Interviewer: The target is a DUF5666 domain-containing protein from Bacillaceae: MGDKNDAVRVSFEGRIEELLDNRAIVQVEKGNFSGRVLVDLSVNETETFQVGDKIKVEYDGQVRESDPAQINTLSVKGME

The starting antibody Fv, numbered sequentially along each chain, is: VH: EVQLVESGGGLVKPGGSLKLSCTASGFTFSSYYMSWVRQTPEKRLEWVAFINKDGGNTYYPDTVKGRFTISRDNAENTLYLQMSSLKSEDTAIYYCARGEDFSFGYWGLGTTLTVSS VL: DIQMTQSPSSLSASLGGRVTITCKASQDVFLLVAWYQHKPGKGPRLLIHYASRLQPGIPSRFSGSGSGRDYSFSISNLEPEDVATYYCLQSNYPYSFGAGTKLELK

Co-folded model of the target and the binder:
């Protein structure tokens, strides 16, 4: 039973430090863990993101340990 | 300047144990994820252990899981690799490596483990 | 695990020339590829990360490119100091290296 459907959707807030094509290195500022995370920005087809933007990210709760850490990005939304 | 110095290698019989050490200097050791990577006699590079900044999370490939334990002492700027149930396939040069943006940015000169009957 | 198939296993080229080494991943690695130079008696030296980004202090005659499963690394204007073994690394899950390419000068 790997990941489940209405299962975990976990969120964090972070700041984009670097853009890597349609992904970003994000410094986590608020959430379940600390450090940097690779986020797939392409899940948001309508917004454009830049270095320094604050974003809210949802993922399935699974983190692959690396530096930056890797997640399965479910949603991304810009913040102020 | 960043320096990583491995020690503790030697000759061990199959089934034996050995603990490697890596002393770090020239950077804030506790701010970095660390790994051990080995080079086999065939000149292949293999990652063998990963540890996060405070030592709370560790990760291993299946080839060494259950036999190798990575740990760190941030007060002493030292990384460790405890190896047990050693096999001839574990013969290698073992490198201490500092994590850097999806990669290993700085490496020591390595310490050699030989597992032979 | 993700396998990295590195080609060629060895090559010989002339001073001032250009060489290209490739790595093919067994599955998509999303640009999480690094390239290393390794000389006897030393630790590996990181040249390129994230497929194409040069490390600080690495000459621009080293380059990398690729996407998906297919990645390339090139050295132009070969110098005597470039004699070494070169390795690719994928870091998408979790870490695996190519088998290496020995570079010699003619």
């Amino acid at each position: 039973m790997g990941d489940k459907n209405d299962a975990v959707r976990v969120s964090f807030e972070g700041r984009i430090e670097e853009l890597l094509d349609n992904r970003a290195i994000v410094q986590v500022e608020k959430g379940n863990f600390s450090g940097r995370v690779l986020v797939d920005l392409s899940v948001n087809e309508t917004e454009t993101f830049q270095v320094g933007d604050k974003i809210k990210v949802e993922y399935d709760g699974q983190v692959r340990e690396s530096d930056p850490a890797q997640i399965n990005t479910l949603s991304v939304k810009g913040m102020e | 300047e960043v320096q990583l110095v491995e020690s503790g290698g030697g000759l061990v019989k199959p089934g034996g144990s050995l603990k490697l050490s890596c002393t770090a200097s020239g950077f804030t050791f506790s701010s970095y994820y660390m790994s051990w990577v080995r080079q086999t006699p065939e000149k292949r590079l293999e990652w063998v252990a990963f540890i996060n900044k405070d030592g709370g999370n560790t990760y291993y490939p299946d080839t060494v899981k259950g036999r190798f334990t990575i740990s760190r002492d941030n007060a002493e700027n030292t990384l460790y690799l405890q190896m047990s149930s050693l096999k001839s396939e574990d013969t290698a040069i073992y490198y201490c490596a500092r994590g850097e943006d999806f990669s290993f940015g700085y490496w020591g000169l390595g310490t050699t483990l030989t597992v032979s009957s | 695990d993700i396998q990295m198939t590195q080609s060629p296993s060895s090559l010989s080229a002339s001073l001032g020339g250009r060489v290209t080494i490739t790595c093919k991943a067994s599955q998509d690695v999303f640009l999480l590829v690094a390239w290393y130079q390794h000389k006897p008696g030393k630790g590996p030296r990181l040249l390129i990360h994230y497929a194409s980004r040069l490390q600080p202090g690495i000459p621009s005659r080293f380059s990398g490119s690729g996407s998906g499963r297919d990645y390339s690394f090139s050295i132009s204007n070969l110098e005597p100091e470039d004699v070494a073994t070169y390795y690719c690394l994928q870091s998408n899950y979790p870490y695996s290296f190519g088998a290496g390419t020995k570079l010699e000068l003619k």

Designer: Every structure and every effect on binding here is a computed prediction, not a measurement.

Interviewer: What does heavy-chain p.Tyr33His do in CDR-H1?

Designer: Predicted binding is about unchanged. Tyrosine rests against target Ser66 and Asp67. The smaller histidine keeps only Asp67, while heavy-chain Tyr59 picks up target Glu65, perhaps compensating. The starting design remains the template.

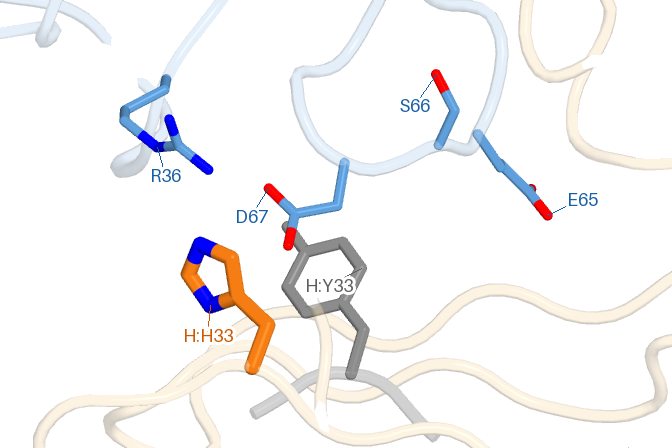
Heavy-chain p.Tyr33His, with the old side chain gray, the new one orange, and target Arg36, Glu65, Ser66 and Asp67 blue. Dashes in these pictures mark polar contacts in a single prediction; a bond that most other predictions lack is treated as absent in the text.

Interviewer: And heavy-chain p.Asp101Gln, in CDR-H3?

Designer: That mutant ranks lower. Aspartate forms a salt bridge with target Arg36 and a backbone hydrogen bond with target Asp67. Neutral glutamine cannot keep the charge pairing, a likely cause, although the mutant has no reliable pose.

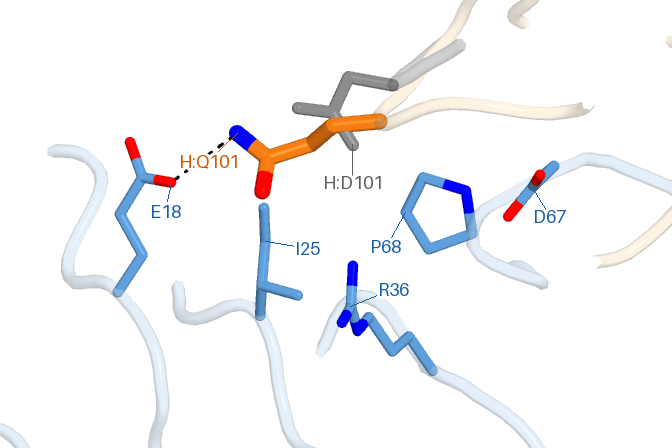
Heavy-chain p.Asp101Gln, with target Arg36 and Asp67.

Interviewer: What about heavy-chain p.Tyr33Arg?

Designer: Predicted binding is reduced. A long, flexible side chain may substitute poorly for the ring against target Ser66 and Asp67, but the geometry is too uncertain to tell.

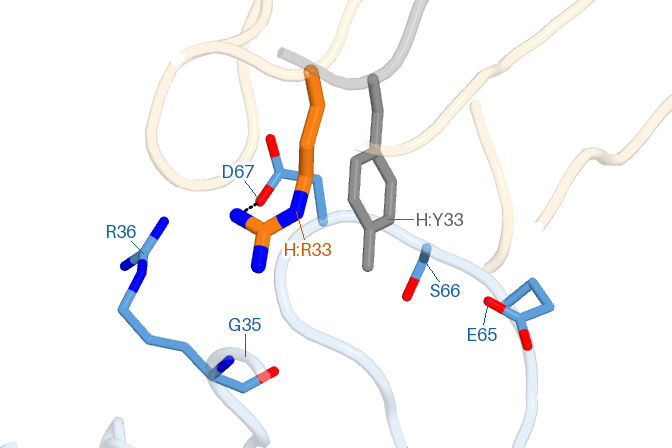
Heavy-chain p.Tyr33Arg, with target Glu65, Ser66 and Asp67.

Interviewer: How does light-chain p.Asn92Glu fare in CDR-L3?

Designer: It ranks higher and becomes the template. Glutamate keeps asparagine's backbone hydrogen bond to target Arg64 and adds a salt bridge with target Arg23, probably the source of the gain. Light-chain Tyr50 also gains a hydrogen bond to target Asp21.

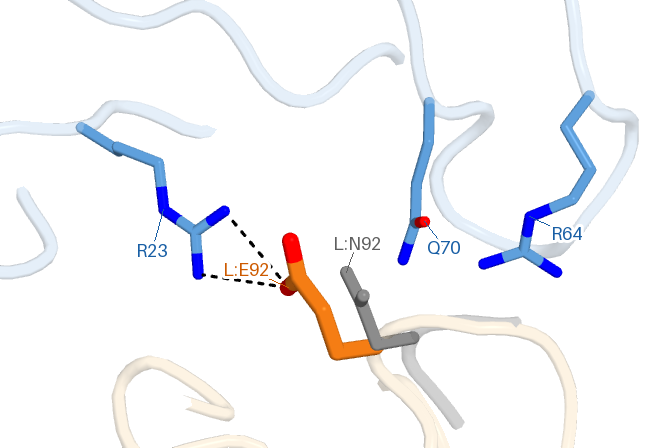
Light-chain p.Asn92Glu, with target Arg23, Arg64 and Gln70.

Interviewer: What comes of light-chain p.Leu32Glu, in CDR-L1?

Designer: Predicted binding is sharply reduced. Leucine only grazes target Arg23 and Leu38. The mutant cannot be placed reliably, but burying a charge near that target leucine may be costly.

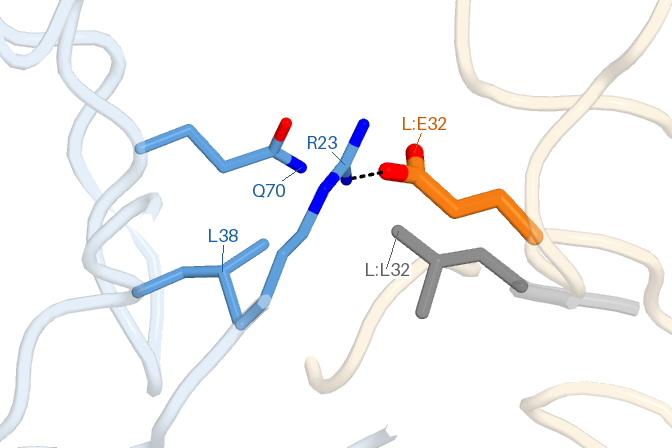
Light-chain p.Leu32Glu, with target Arg23 and Leu38.

Interviewer: And light-chain p.Leu32Phe?

Designer: It also ranks far lower, again with an uncertain pose. Since both an acid and a bulky hydrophobic ring lose, the site seems to need leucine's shape as well as its nonpolar character.

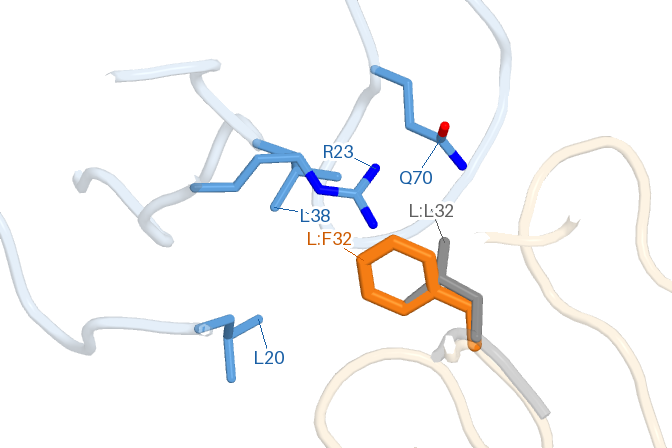
Light-chain p.Leu32Phe, with target Leu20, Arg23 and Leu38.

Interviewer: What does heavy-chain p.Tyr33Asn do?

Designer: It ranks level, so the template stays. Asparagine hydrogen-bonds to target Asp67 but gives up the packing against target Ser66, and heavy-chain Asp101 now sits near that aspartate's like charge. These effects may cancel.

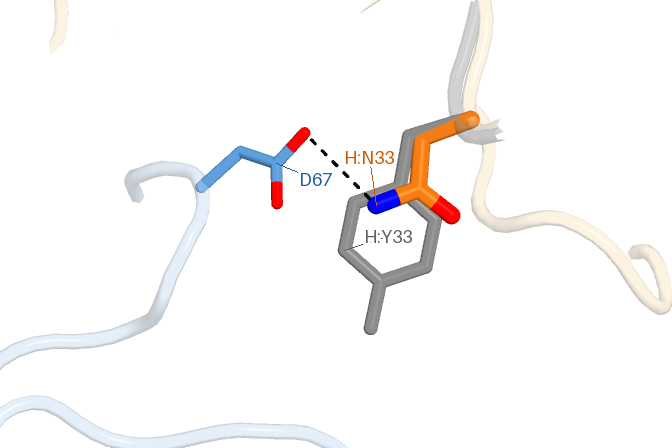
Heavy-chain p.Tyr33Asn, with target Asp67 and the old binder overlaid on the new pose.

Interviewer: How about light-chain p.Tyr93Leu with p.Tyr95Phe, in CDR-L3?

Designer: Together they are predicted to diminish binding. In the template, light-chain Tyr93 lies against target Arg64, and light-chain Tyr95 brushes target Ser66. Losing the first's ring or the second's hydroxyl could matter, but neither replacement is isolated and the pose is unresolved.

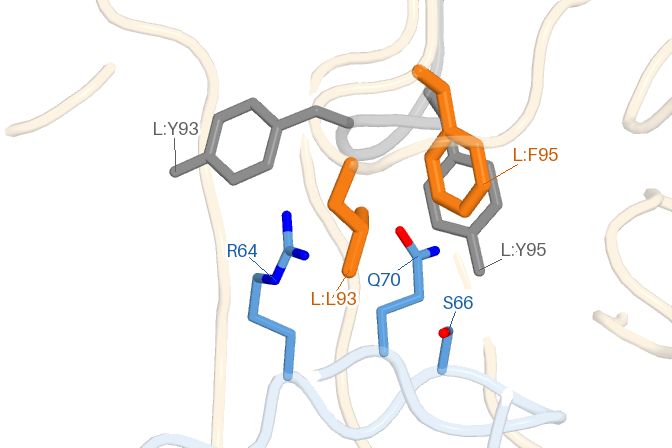
Light-chain p.Tyr93Leu and p.Tyr95Phe, with target Arg64 and Ser66.

Interviewer: And heavy-chain p.Phe102Leu, in CDR-H3?

Designer: Predicted binding is improved, making this the template. Phenylalanine contacts target Leu20, Ile25, Leu38 and Pro68. Leucine retains only the proline, plus the backbone hydrogen bond to target Asp67. Meanwhile light-chain Leu31 reaches target Leu20, and heavy-chain Tyr33 and Asn52 take over the packing against target Glu65. The smaller side chain may let neighboring loops settle better.

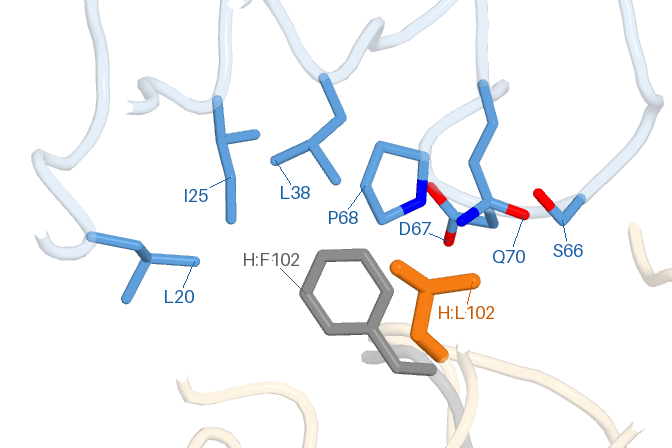
Heavy-chain p.Phe102Leu, with target Leu20, Ile25, Leu38, Asp67 and Pro68.

Interviewer: What happens with light-chain p.Tyr50Arg, in CDR-L2?

Designer: It ranks lower. Like tyrosine, arginine lies against target Leu20 and Ile25, and it adds a salt bridge to target Glu18. However, it also approaches target Arg36, and that repulsion may outweigh the new pairing.

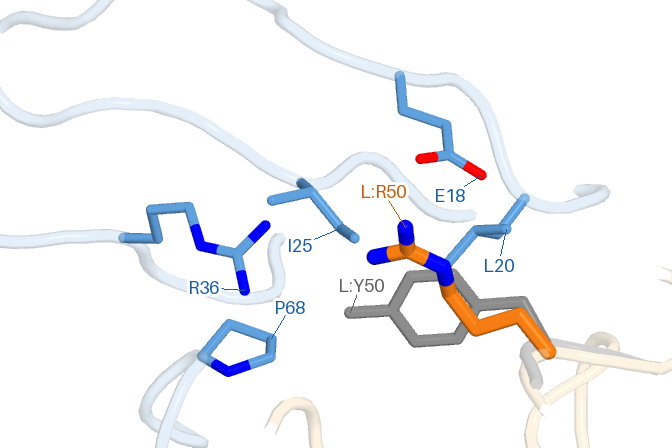
Light-chain p.Tyr50Arg, with target Glu18, Leu20, Ile25 and Arg36.

Interviewer: What about heavy-chain p.Tyr33His together with p.Asn52His in CDR-H2?

Designer: The pair is predicted to boost binding, and both enter the template. Heavy-chain His33 keeps target Ser66 and Asp67 but releases Glu65, which heavy-chain His52 touches without asparagine's hydrogen bond. Light-chain Phe30 and Glu92 gain backbone hydrogen bonds to target Arg23 and Arg64, respectively. The benefit may therefore be indirect, and neither replacement alone gets the credit.

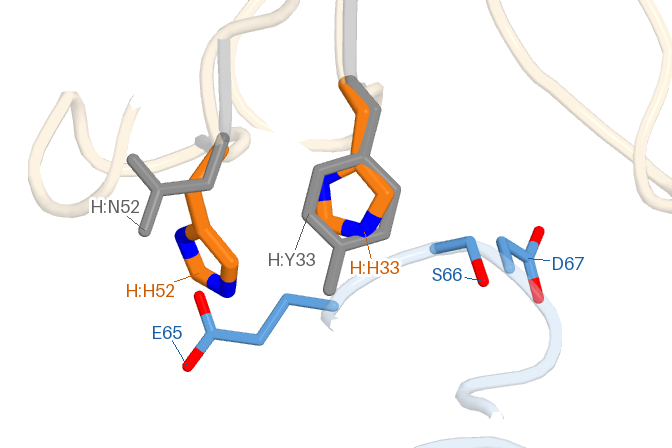
Heavy-chain p.Tyr33His and p.Asn52His, with target Glu65, Ser66 and Asp67.

Interviewer: And light-chain p.Ser91Leu with p.Tyr93Phe, in CDR-L3?

Designer: This mutant ranks far lower. The pose shifts: leucine skims target Ser66 and Asp67 where serine skims Gln70, and the aromatic ring moves from target Arg64 to Glu65 and Ser66. Heavy-chain His33, His52 and Asn57 lose contacts with that loop, which the new light-chain interactions apparently cannot offset.

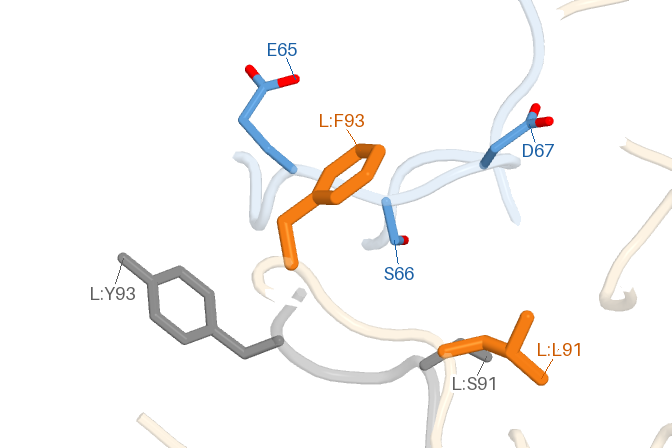
Light-chain p.Ser91Leu and p.Tyr93Phe, with target Glu65, Ser66 and Asp67 and the old binder overlaid on the new pose.

Interviewer: How does heavy-chain p.Asp101Gly fare?

Designer: Predicted binding is greatly reduced. The salt bridge to target Arg36 disappears, as do the backbone hydrogen bonds from this position and heavy-chain Leu102 to target Asp67. Glycine may loosen the loop, and the glutamine result also suggests that the charge matters.

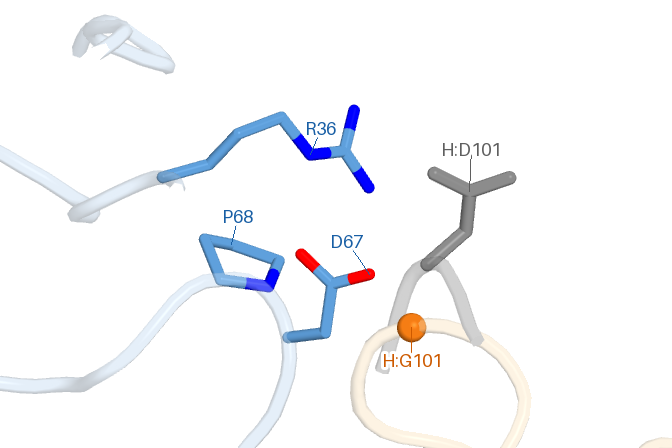
Heavy-chain p.Asp101Gly, with target Arg36, Asp67 and Pro68.

Interviewer: What about the reversion, heavy-chain p.Leu102Phe?

Designer: It is predicted to diminish binding severely. The ring regains target Leu20 and Leu38, but both this residue and heavy-chain Asp101 lose their backbone hydrogen bonds to target Asp67. That pairing appears to be worth more than extra hydrophobic contact.

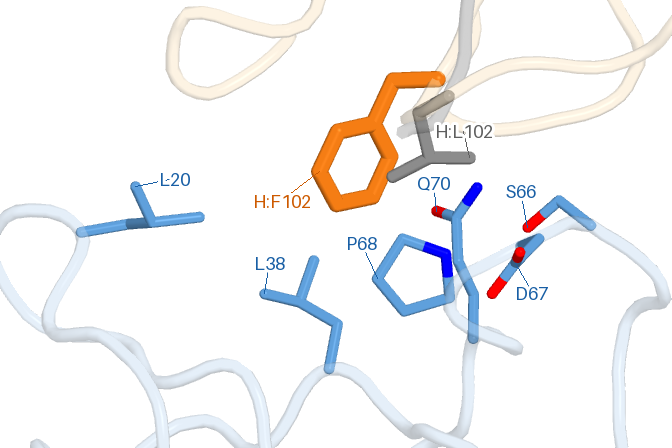
Heavy-chain p.Leu102Phe, with target Leu20, Leu38, Asp67 and Pro68.

Interviewer: And light-chain p.Pro94Val, in CDR-L3?

Designer: It ranks higher and is carried forward. Proline makes no consistent contact, and valine merely brushes target Arg64, so the contacts don't explain the gain. Removing proline's backbone constraint might help.

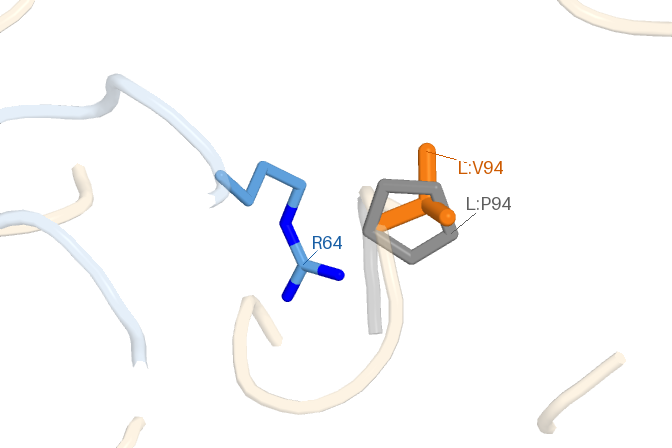
Light-chain p.Pro94Val, with target Arg64.

Interviewer: What comes of heavy-chain p.His52Asn together with p.Gly99Glu in CDR-H3?

Designer: Predicted binding is improved, and the template takes both. Asparagine touches and hydrogen-bonds to target Glu65, as histidine now does too. Where glycine has no lasting contact, glutamate meets target Asp67 and hydrogen-bonds to its backbone. That plausibly helps, despite heavy-chain Glu100 nearing the same acidic residue, but the two replacements cannot be separated.

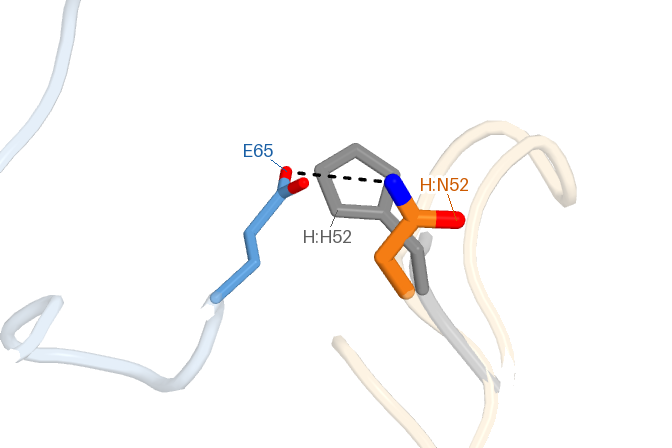
Heavy-chain p.His52Asn, with target Glu65.

Interviewer: How about light-chain p.Phe30Tyr in CDR-L1 with p.Arg53Lys in CDR-L2?

Designer: Predicted binding is essentially unchanged, and neither is kept. Tyrosine still rests on target Arg23, and lysine preserves the salt bridge to target Glu18. Backbone hydrogen bonds to target Arg23 and Leu19 disappear, while light-chain Tyr50 gains contact with target Glu18.

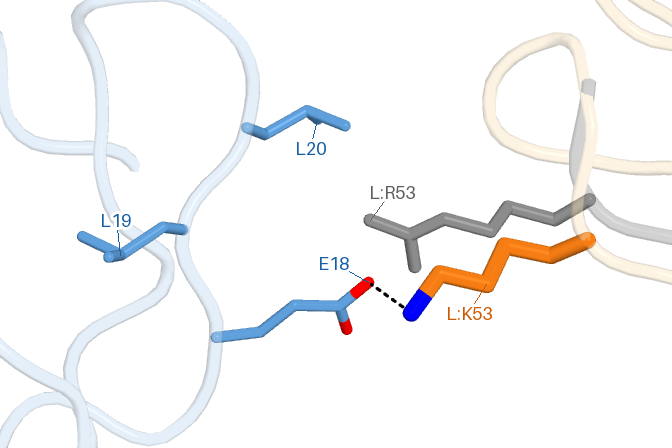
Light-chain p.Arg53Lys, with target Glu18, Leu19 and Leu20.

Interviewer: And light-chain p.Arg53Asn?

Designer: It ranks alongside the template, which stays. A hydrogen bond to target Glu18 replaces arginine's contacts, and light-chain Tyr50 again meets that glutamate. This salt bridge seems dispensable.

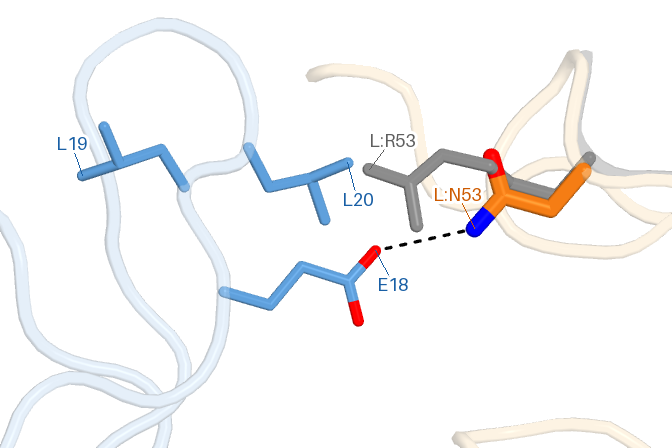
Light-chain p.Arg53Asn, with target Glu18, Leu19 and Leu20.

Interviewer: Which design ranks highest overall?

Designer: The one with heavy-chain p.Tyr33His, p.Gly99Glu and p.Phe102Leu and light-chain p.Asn92Glu and p.Pro94Val. It ranks far above the start, with a confidently predicted interface: VH: EVQLVESGGGLVKPGGSLKLSCTASGFTFSSYHMSWVRQTPEKRLEWVAFINKDGGNTYYPDTVKGRFTISRDNAENTLYLQMSSLKSEDTAIYYCAREEDLSFGYWGLGTTLTVSS VL: DIQMTQSPSSLSASLGGRVTITCKASQDVFLLVAWYQHKPGKGPRLLIHYASRLQPGIPSRFSGSGSGRDYSFSISNLEPEDVATYYCLQSEYVYSFGAGTKLELK

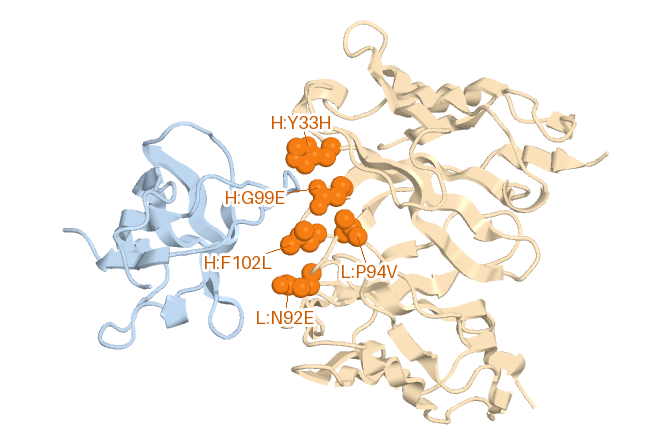
The final complex, with the target pale blue, the binder pale orange and side chains that differ from the start as orange spheres.

Interviewer: So what does this target want from a binder?

Designer: The predictions favor a close fit to the target loop from Arg64 to Pro68. Heavy-chain Asp101 and Leu102 pair with the backbone of target Asp67, supported by heavy-chain His33 and Glu99. Polar heavy-chain Asn52 and Asn57 engage target Glu65, and aromatic light-chain Tyr93 covers target Arg64.

On the target's strands, they favor acids facing arginines: heavy-chain Asp101 for target Arg36, and light-chain Glu92 for target Arg23. Uncharged light-chain Tyr50 suits target Leu20 and Ile25. Light-chain position 94 prefers valine to proline, while position 53 tolerates other polar residues.

They disfavor removing the acid at heavy-chain 101, phenylalanine at heavy-chain 102, arginine at heavy-chain 33 or light-chain 50, and either an acid or an aromatic ring in place of light-chain Leu32.